A tryptophan sits on a strand of the Peptidase M15-like protein, at a site where greasy side chains meet loops bearing arginine and aspartate. This protein was the target for a nanobody whose candidates were each made by editing the best design so far. All structures and outcomes here were computed, and none has been confirmed by experiment.

Target sequence: MITSKHFTEKEFQKCTPSCSLQDMDQGFINQLDELRKEAGIPLVLSSAYRSPAWEKSKGRSGDGDHPQKKGVDIRCNTSANRYKILKAAYKLGIRRIGIAKTYIHIGSGDNLPDDVAWMY

Starting nanobody: EVQLVESGGGVVQPGGSLRLSCAASGFTFSKVELYWYRQAAGIERELIASISSSGTTHYVDSVKGRFTISRDNSENTMYLQMNSLRAEDTGLYYCAAAIIEEGSDMTLYWGQGTLVTVSS

Structure prediction before any mutation:
């Protein structure tokens, strides 16, 4: 049973694609809870678990953070909130960060490049 | 379609040299970080060298001073010069590229591998 201090089942159901908290990796959810606490602001998820089949239907490898149950996209539309999330992520040693205009990707997938911060 | 094709593997005696090539297509070669991994029988693939888009290189200790990674962006080709080869260098050698999948994860795309055998 996967548990979270800060994220509810409904939040995962609202993601695109829809998923469940139970689809996630517990260790990663623990990291996400710490990120929420350290950032000091609500973290609104736009994407979380995406199955390998879903990823392949979009022309992707199926090997990324999201299909490994170890990735989320967090809505982020302001410079202040972007700073807070990035500062918290770095402090907590999160090793995979993707930065877009309107969201931040956080990941800890296996067999992927580490210590990377990329821009979309 | 992303393609990575290794060549240059073979059988060589201890102390010998080989030069591996990785021909790439289907992505903007000059913009991506590239890697050589190797896999000995019964062991997980291990990263041995990397080269950034700007040409910055990193090596694991076991190959420092013996192996040289390089890239030729005009030919979309990465190289691994392997000198002073040892029996423990035997394995399948893979090139890999860190590619951002259309607004999603940064993943590794892999070649099929080229076999290097160091034996007396």
């Amino acid at each position: 049973m996967i548990t979270s201090k800060h994220f509810t089942e409904k939040e995962f159901q609202k993601c695109t694609p829809s998923c469940s908290l139970q689809d996630m990796d517990q260790g990663f959810i623990n990291q996400l809870d710490e990120l929420r606490k350290e950032a000091g602001i609500p973290l609104v998820l736009s994407s979380a678990y995406r199955s390998p089949a879903w990823e392949k239907s979009k022309g992707r490898s199926g090997d990324g953070d999201h299909p490994q149950k170890k990735g989320v996209d967090i809505r982020c539309n302001t410079s202040a909130n972007r700073y807070k999330i990035l500062k918290a992520a770095y402090k907590l040693g999160i090793r995979r960060i993707g930065i877009a205009k309107t969201y931040i990707h956080i990941g800890s997938g296996d067999n992927l490049p580490d210590d990377v911060a990329w821009m979309y | 379609e992303v393609q990575l094709v290794e060549s240059g593997g073979g059988v060589v005696q201890p102390g010998g040299s080989l030069r591996l090539s990785c021909a790439a297509s289907g992505f903007t070669f000059s913009k991506v970080e590239l890697y050589w991994y190797r896999q000995a029988a019964g062991i997980e693939r291990e990263l041995i060298a990397s080269i950034s888009s700007s040409g910055t290189t990193h090596y694991v200790d076991s190959v420092k001073g013996r192996f040289t990674i390089s890239r030729d962006n005009s030919e979309n080709t990465m190289y691994l010069q392997m000198n002073s080869l040892r029996a423990e260098d035997t394995g399948l050698y893979y090139c890999a590229a860190a590619i951002i999948e259309e607004g999603s994860d940064m993943t590794l795309y892999w070649g099929q591998g080229t076999l290097v055998t160091v034996s007396s």

Residues are numbered sequentially along each chain, not by an antibody scheme. In the starting model, the nanobody reached that tryptophan, Trp118, and its surroundings through CDR3, the third binding loop.

## Candidate 1: G103Y, M106I, L108I

With G103Y, M106I and L108I in CDR3, the nanobody was expected to be a much weaker binder. Originally, Gly103 had made a backbone hydrogen bond to the target's Tyr103, Met106 had rested on the target's Pro113, Val116 and Trp118, and Leu108 on its Leu112 and Pro113. The candidate could not be placed reliably, so its contacts were unknown.

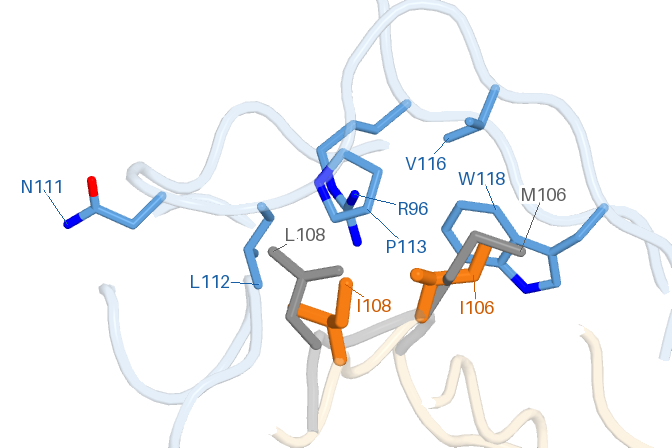
M106I and L108I near target Arg96, Leu112, Pro113 and Trp118, with old side chains gray, new ones orange and target residues blue. Dashes in these pictures mark polar contacts in a single prediction; the discussion ignores those that don't recur across predictions.

## Candidate 2: A98I, S104V, D105Y, T107Q

The edits A98I, S104V, D105Y and T107Q were expected to give a much weaker binder. Ser104 had hydrogen-bonded to the target's Arg50, and Asp105 to the target's His105 and Asp65 backbone. No dependable pose emerged. Replacing small polar groups with valine and a bulky ring may have disrupted those bonds, though the other edits could share the blame.

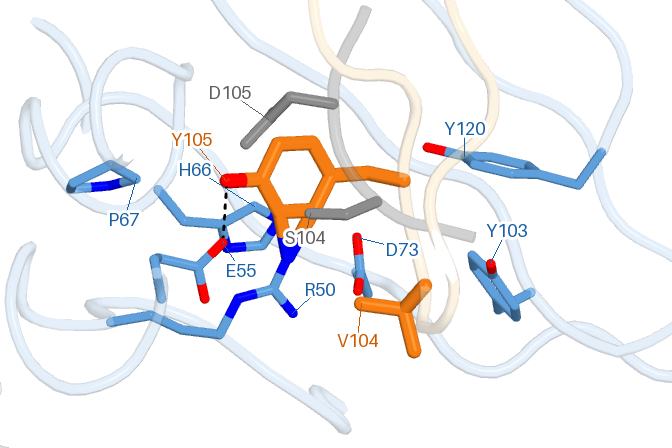
D105Y and S104V beside target Arg50, Glu55, His66 and Tyr120.

## Candidate 3: S104G, T107F, L108F

A weaker binder was expected from S104G, T107F and L108F. Gly104 kept a backbone bond to target Tyr120 but lost serine's contacts with target Arg50 and Arg60, although the binder's Gly103 picked up a bond to Arg50. Phe107 extended to target Asp63 and Gly64, while Phe108 touched target Pro113 but not Leu112. These mixed changes offered no single explanation.

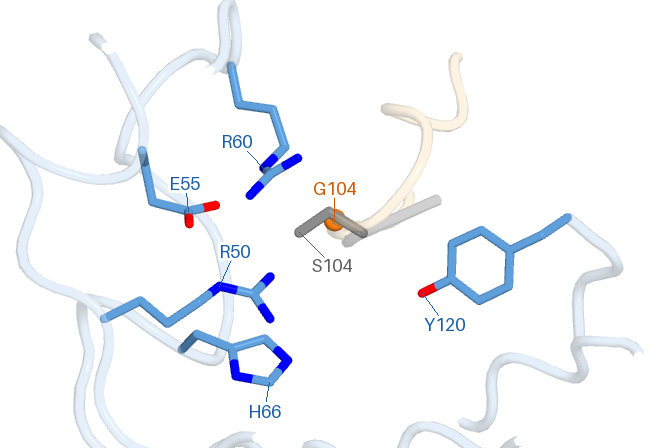
S104G among target Arg50, Glu55, Arg60 and Tyr120.

## Candidate 4: Y35F, S104I, D105S, L108W

This candidate joined Y35F in CDR1 to S104I, D105S and L108W, and was expected to be a far weaker binder. Tyr35 had only grazed target Pro113, whereas Ser104 and Asp105 had hydrogen-bonded across the interface. Disturbing that polar pair was a plausible cause, but there was no trustworthy pose to check.

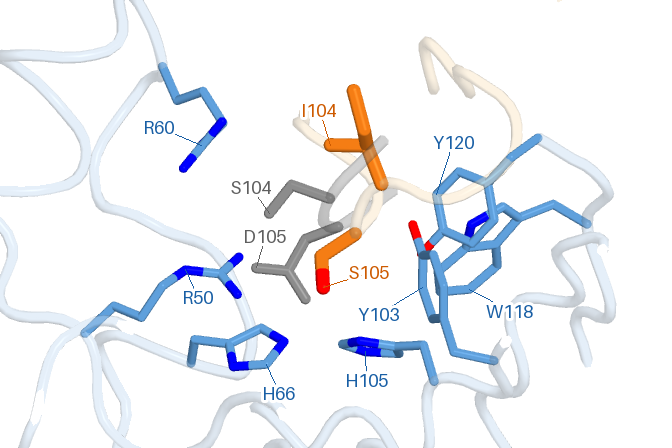
D105S and S104I laid onto the earlier design's pose, near target Arg50, Arg60, His105 and Trp118.

## Candidate 5: E33D, I100V, M106P, T107V

Combining E33D in CDR1 with I100V, M106P and T107V was expected to make a much weaker binder. Met106 had lain against the target's hydrophobic patch while its backbone bonded to target Arg96. Proline is shorter and constrains the backbone, so it may have suited neither role. With the candidate's placement uncertain, that remained an inference.

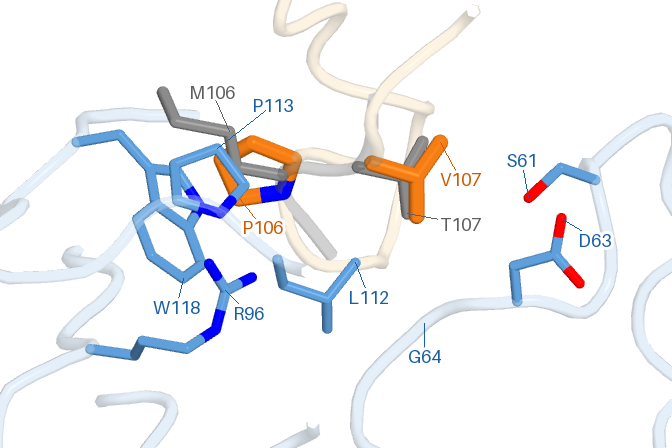
M106P and T107V with target Arg96, Leu112, Pro113 and Trp118.

## Candidate 6: S53T, E101Y, S104F, T107S

S53T in CDR2 came with E101Y, S104F and T107S, and the expectation was a far weaker binder. Glu101 had hydrogen-bonded to both the side chain and backbone of target Ser61, and Ser104 to target Arg50. Two large rings may have fitted poorly among these polar loops, though no reliable pose showed it. The starting nanobody remained the best design so far.

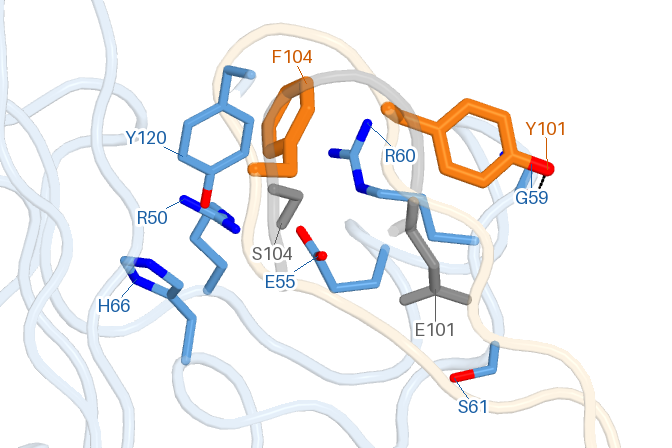
S104F and E101Y near target Arg50, Glu55, Arg60 and Ser61.

## Candidate 7: I100L, E102P, L108F

With I100L, E102P and L108F, the nanobody was expected to be a stronger binder. Phe108 kept leucine's contacts with target Leu112 and Pro113 and added Asn111, while the binder's Ala98 settled against Pro113. Pro102 made a backbone hydrogen bond to target Arg60, which glutamate had only brushed. Leu100 stayed on target Trp118 but left Tyr120, and the binder's Glu101 no longer sat near the like charge of target Glu55.

A broader ring and a stiffer loop may both have helped, though L108F had also appeared in candidate 3 without an overall gain. All three edits were carried forward.

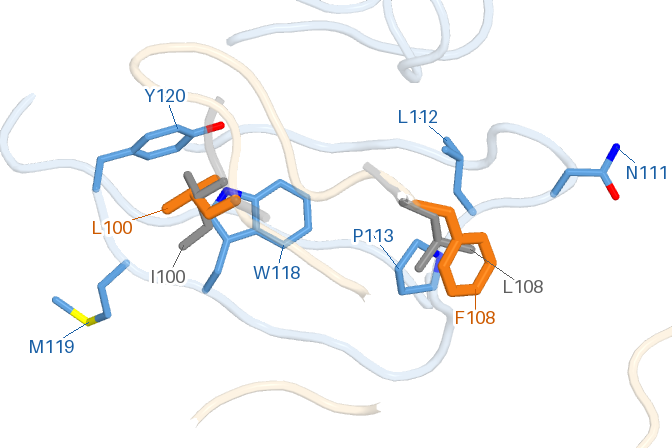
L108F and I100L with target Asn111, Leu112, Pro113 and Trp118.

## Candidate 8: L100V, T107V, F108L

L100V, T107V and F108L were expected to produce a much weaker binder. Val100 touched target Trp118 and Tyr120, and Val107 kept threonine's contact with target Leu112. The visible losses lay elsewhere: Leu108 let go of target Asn111 and Leu112, and the binder's Ala98 came off target Pro113. That pointed to the missing ring, without isolating it.

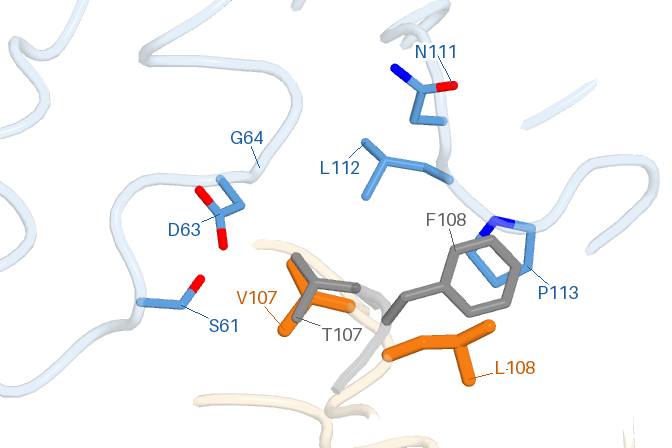
T107V and F108L beside target Asn111, Leu112 and Pro113.

## Candidate 9: G103S, S104G, F108V

A far weaker binder was expected from G103S, S104G and F108V. In the best design so far, Ser104 hydrogen-bonded to target Arg50 and Glu55, and Phe108 spanned target Asn111 to Pro113. The new complex was too uncertain to read, but valine offers less surface than phenylalanine, and serine allows fewer backbone shapes than the glycine it replaced.

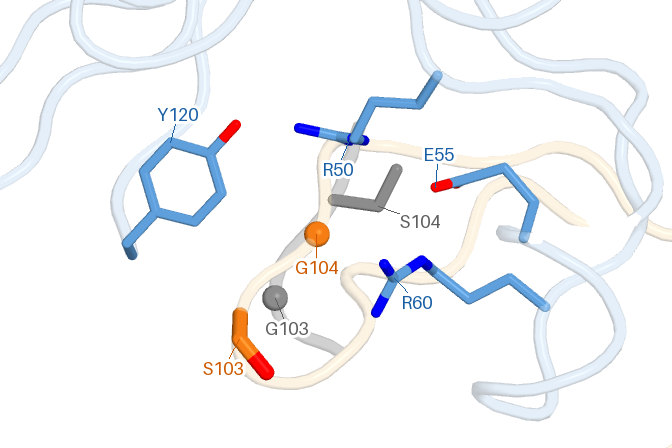
S104G and G103S near target Arg50, Glu55, Arg60 and Tyr120.

## Candidate 10: H58K, S104G, M106L, T107F

This candidate added H58K in CDR2 to S104G, M106L and T107F, and was expected to be a stronger binder. Phe107 retained target Leu112 and reached Ser61 and Asp63 as well. Leu106 preserved methionine's contacts, and binder position 58 had no lasting contact before or after.

Gly104 gave up serine's hydrogen bonds, but its neighbours found new partners. Gly103 bonded through its backbone to target Arg60. Asp105 left target Gly64 and Asp65, gaining a salt bridge with target Arg50 and a hydrogen bond to Tyr120. Glycine may have let the loop bring opposite charges together, although S104G and T107F had not produced that bridge in candidate 3, so context probably mattered. All four edits were carried forward.

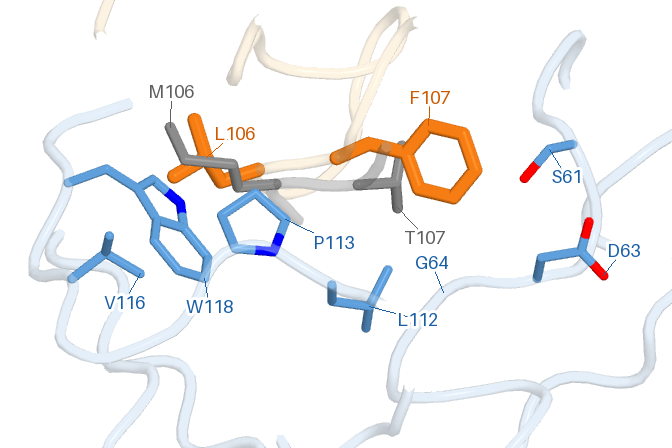
M106L and T107F among target Ser61, Asp63, Leu112, Pro113 and Trp118.

## Candidate 11: E101D, P102Y, G103W, G104D

The consecutive edits E101D, P102Y, G103W and G104D were expected to yield a much weaker binder. Glu101 had held target Ser61, and the backbones of Pro102 and Gly103 had bonded to target Arg60. No credible pose was found. Proline and glycine often favor tight turns, so replacing them may have reshaped this stretch.

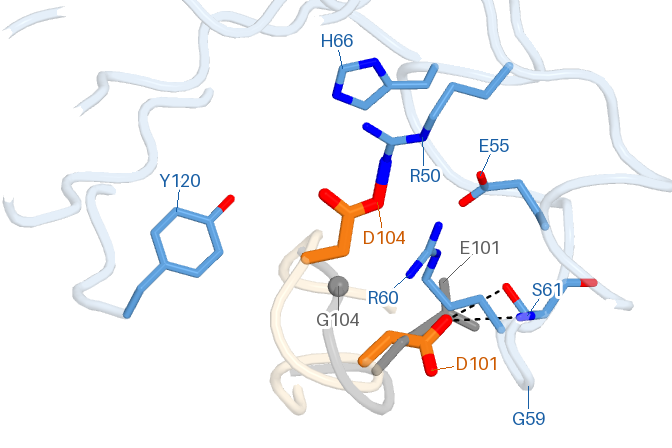
G104D and E101D with target Arg50, Glu55, Arg60 and Ser61.

## Candidate 12: T56I, L100V, F107V, F108Y

With T56I in CDR2 plus L100V, F107V and F108Y, the nanobody was expected to be about as strong a binder as before. Tyr108 covered the same target residues as phenylalanine, and Ile56 made no steady contact. Val107 lost target Ser61 and Asp63, while Val100 added target Tyr120, so gains and losses may have cancelled.

Candidate 8 had carried the same two valines, which hinted that its trouble lay in losing the ring at 108. None of these edits was kept.

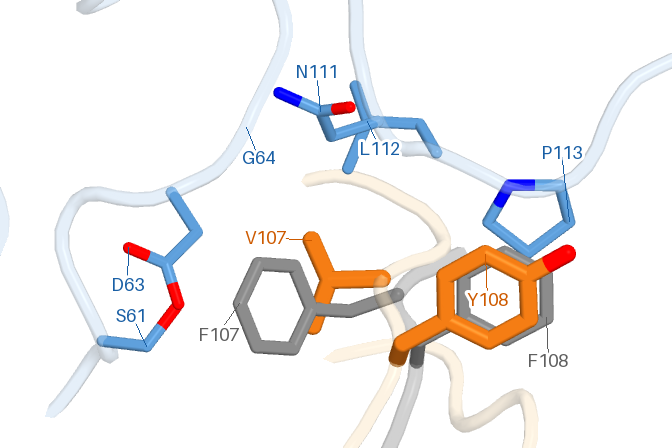
F107V and F108Y near target Ser61, Asp63, Asn111, Leu112 and Pro113.

## Candidate 13: L100Y, D105N, L106I, F107D

The expectation for L100Y, D105N, L106I and F107D was a far weaker binder. Asparagine removed the charge that Asp105 had paired with target Arg50, and F107D put an acid where a ring had lain against target Asp63 and Leu112. Either could have been costly, but four edits and an unresolved pose left the cause open.

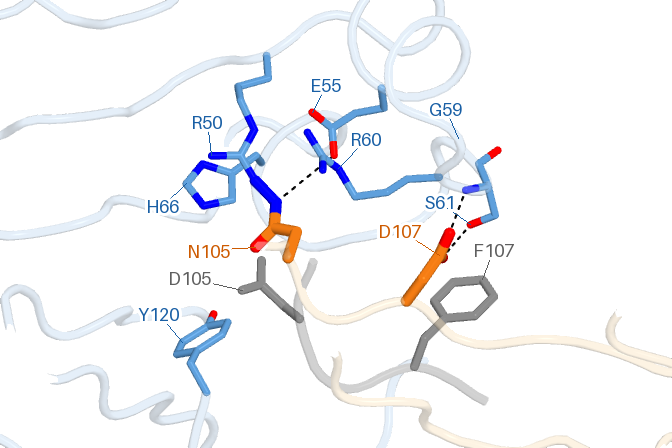
D105N and F107D beside target Arg50, Arg60, Ser61 and Tyr120.

## Candidate 14: G103H, L106I, F108W

G103H, L106I and F108W were expected to make a much weaker binder. His103 lost glycine's backbone bond to target Arg60, and the binder's Asp105 lost its salt bridge with target Arg50. Trp108, despite its size, no longer touched target Asn111. Ile106 kept leucine's partners, so the contacts cast more suspicion on the other two edits.

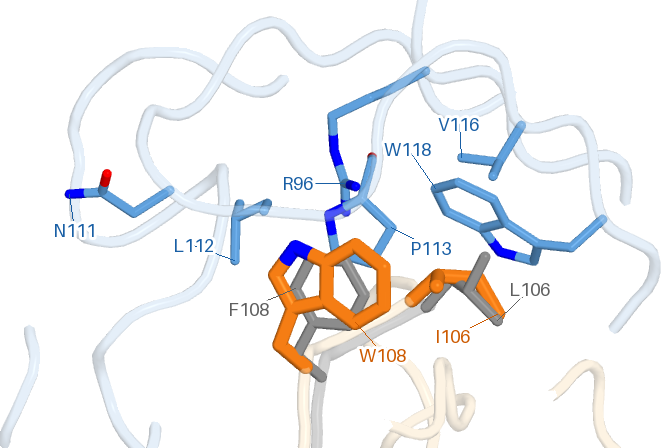
L106I and F108W with target Arg96, Asn111, Pro113 and Trp118.

## Candidate 15: E101L, L106M, F107S, F108L

A weaker binder was expected from E101L, L106M, F107S and F108L. Leu101 still leaned on target Arg60 but lacked glutamate's hydrogen bonds to Ser61. Met106 lost target Val116, Ser107 only skimmed the surface, and Leu108 retained just target Pro113. The bridge from Asp105 to target Arg50 also disappeared, and new backbone bonds from the binder's Gly103 and Gly104 apparently did not compensate.

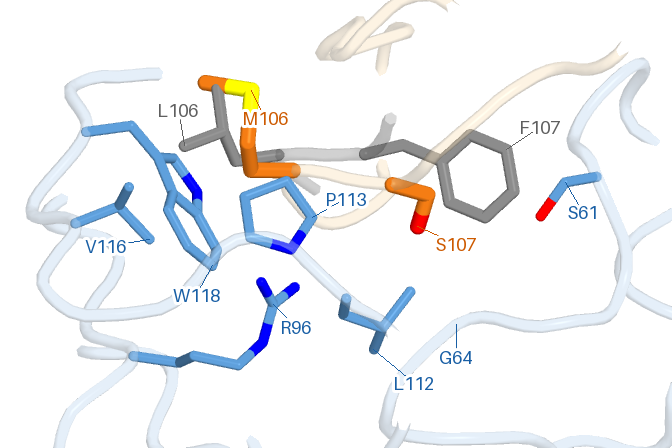
L106M and F107S among target Ser61, Leu112, Pro113, Val116 and Trp118.

## Candidate 16: E101G, F107M, F108E

With E101G, F107M and F108E, the nanobody was expected to be a far weaker binder. These edits removed the side chain bonded to target Ser61 and both rings that had met target Leu112. No reliable placement emerged, but a charged glutamate at 108 would plausibly be a poor partner for the target's nonpolar Leu112 and Pro113.

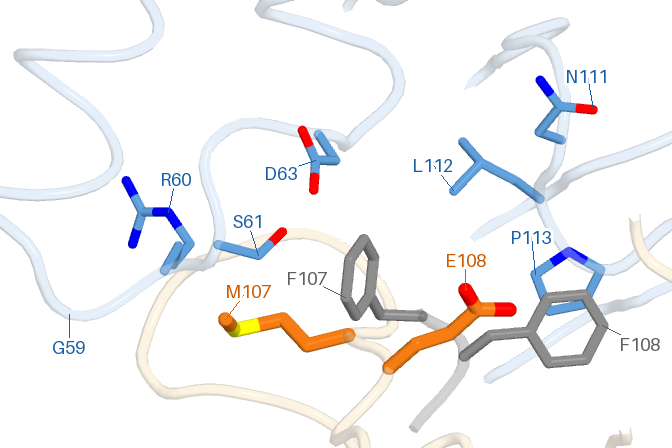
F107M and F108E near target Ser61, Asp63, Leu112 and Pro113.

## Candidate 17: L100K, P102E, G103D, L106N

The edits L100K, P102E, G103D and L106N were expected to give a much weaker binder. Both leucines had rested on target Trp118, while Pro102 and Gly103 had bonded to target Arg60. Polar replacements may have spoiled both the hydrophobic fit and the loop's shape, though the pose was too doubtful to tell.

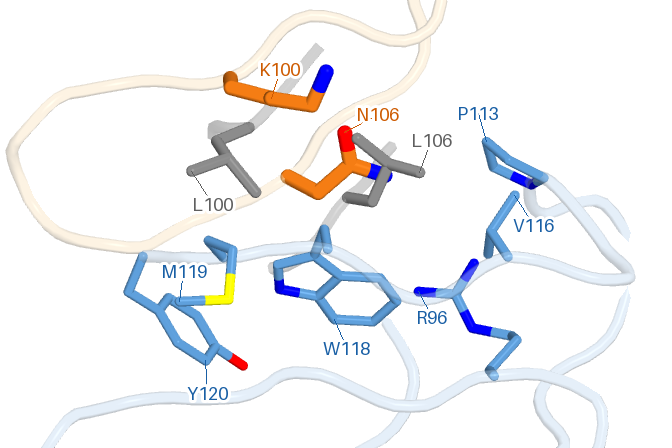
L106N and L100K laid onto the earlier design's pose, with target Pro113, Val116, Trp118 and Tyr120.

## Candidate 18: E33A, G104F, F107S

Together, E33A in CDR1, G104F and F107S were expected to make a weaker binder. Phe104 gained contact with target Gly59 and Arg60, but the binder's Glu101 lost its hold on target Arg60 and Ser61, perhaps displaced by the new ring. Ser107 made only glancing contacts, and binder position 33 had no steady partner either way. The edits were dropped.

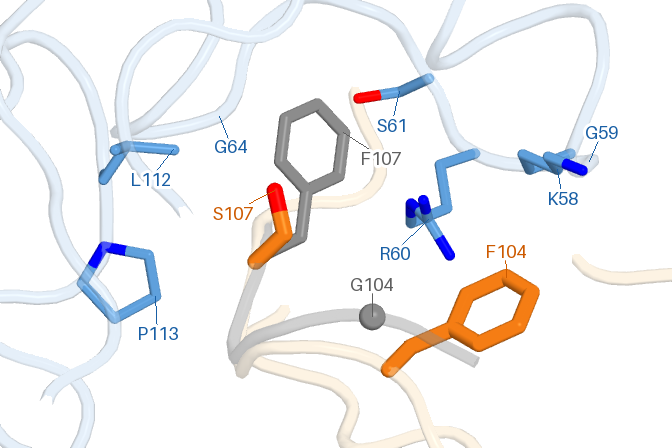
F107S and G104F beside target Gly59, Arg60, Ser61 and Leu112.

## The overall design and its interface

Candidate 10 was the best overall, carrying H58K, I100L, E102P, S104G, M106L, T107F and L108F. It was expected to be a much stronger binder than the start, with moderate confidence in its modelled interface.

Final nanobody: EVQLVESGGGVVQPGGSLRLSCAASGFTFSKVELYWYRQAAGIERELIASISSSGTTKYVDSVKGRFTISRDNSENTMYLQMNSLRAEDTGLYYCAAAILEPGGDLFFYWGQGTLVTVSS

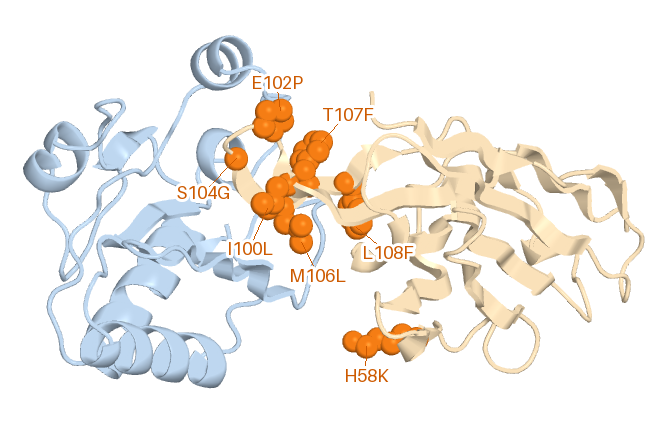
The whole final complex, with the target pale blue, the binder pale orange and side chains that differ from the start as orange spheres.

The predictions favored a CDR3 with hydrophobic flanks and a polar middle, though edits always came in groups and no single one was isolated. On the flanks, leucines at binder positions 100 and 106 met target Trp118, with Leu106 also covering Pro113 and Val116. Phenylalanine at 108 lay across target Asn111, Leu112 and Pro113, and another at 107 reached from Leu112 to Ser61 and Asp63. Tyrosine at 108 with valines at 100 and 107 was tolerated.

In the middle, the predictions favored glutamate at 101 for hydrogen bonds to target Ser61, and aspartate at 105 for a salt bridge to target Arg50, despite nearby target acids. Between them, they favored proline followed by two glycines, a stretch that offered its backbone to target Arg60. They argued against replacing the binder's Glu101, Gly103 or Asp105, adding bulk at 104, putting isoleucine, proline or asparagine at 106, using serine or aspartate at 107, or trading the ring at 108 for an aliphatic chain, an acid or tryptophan.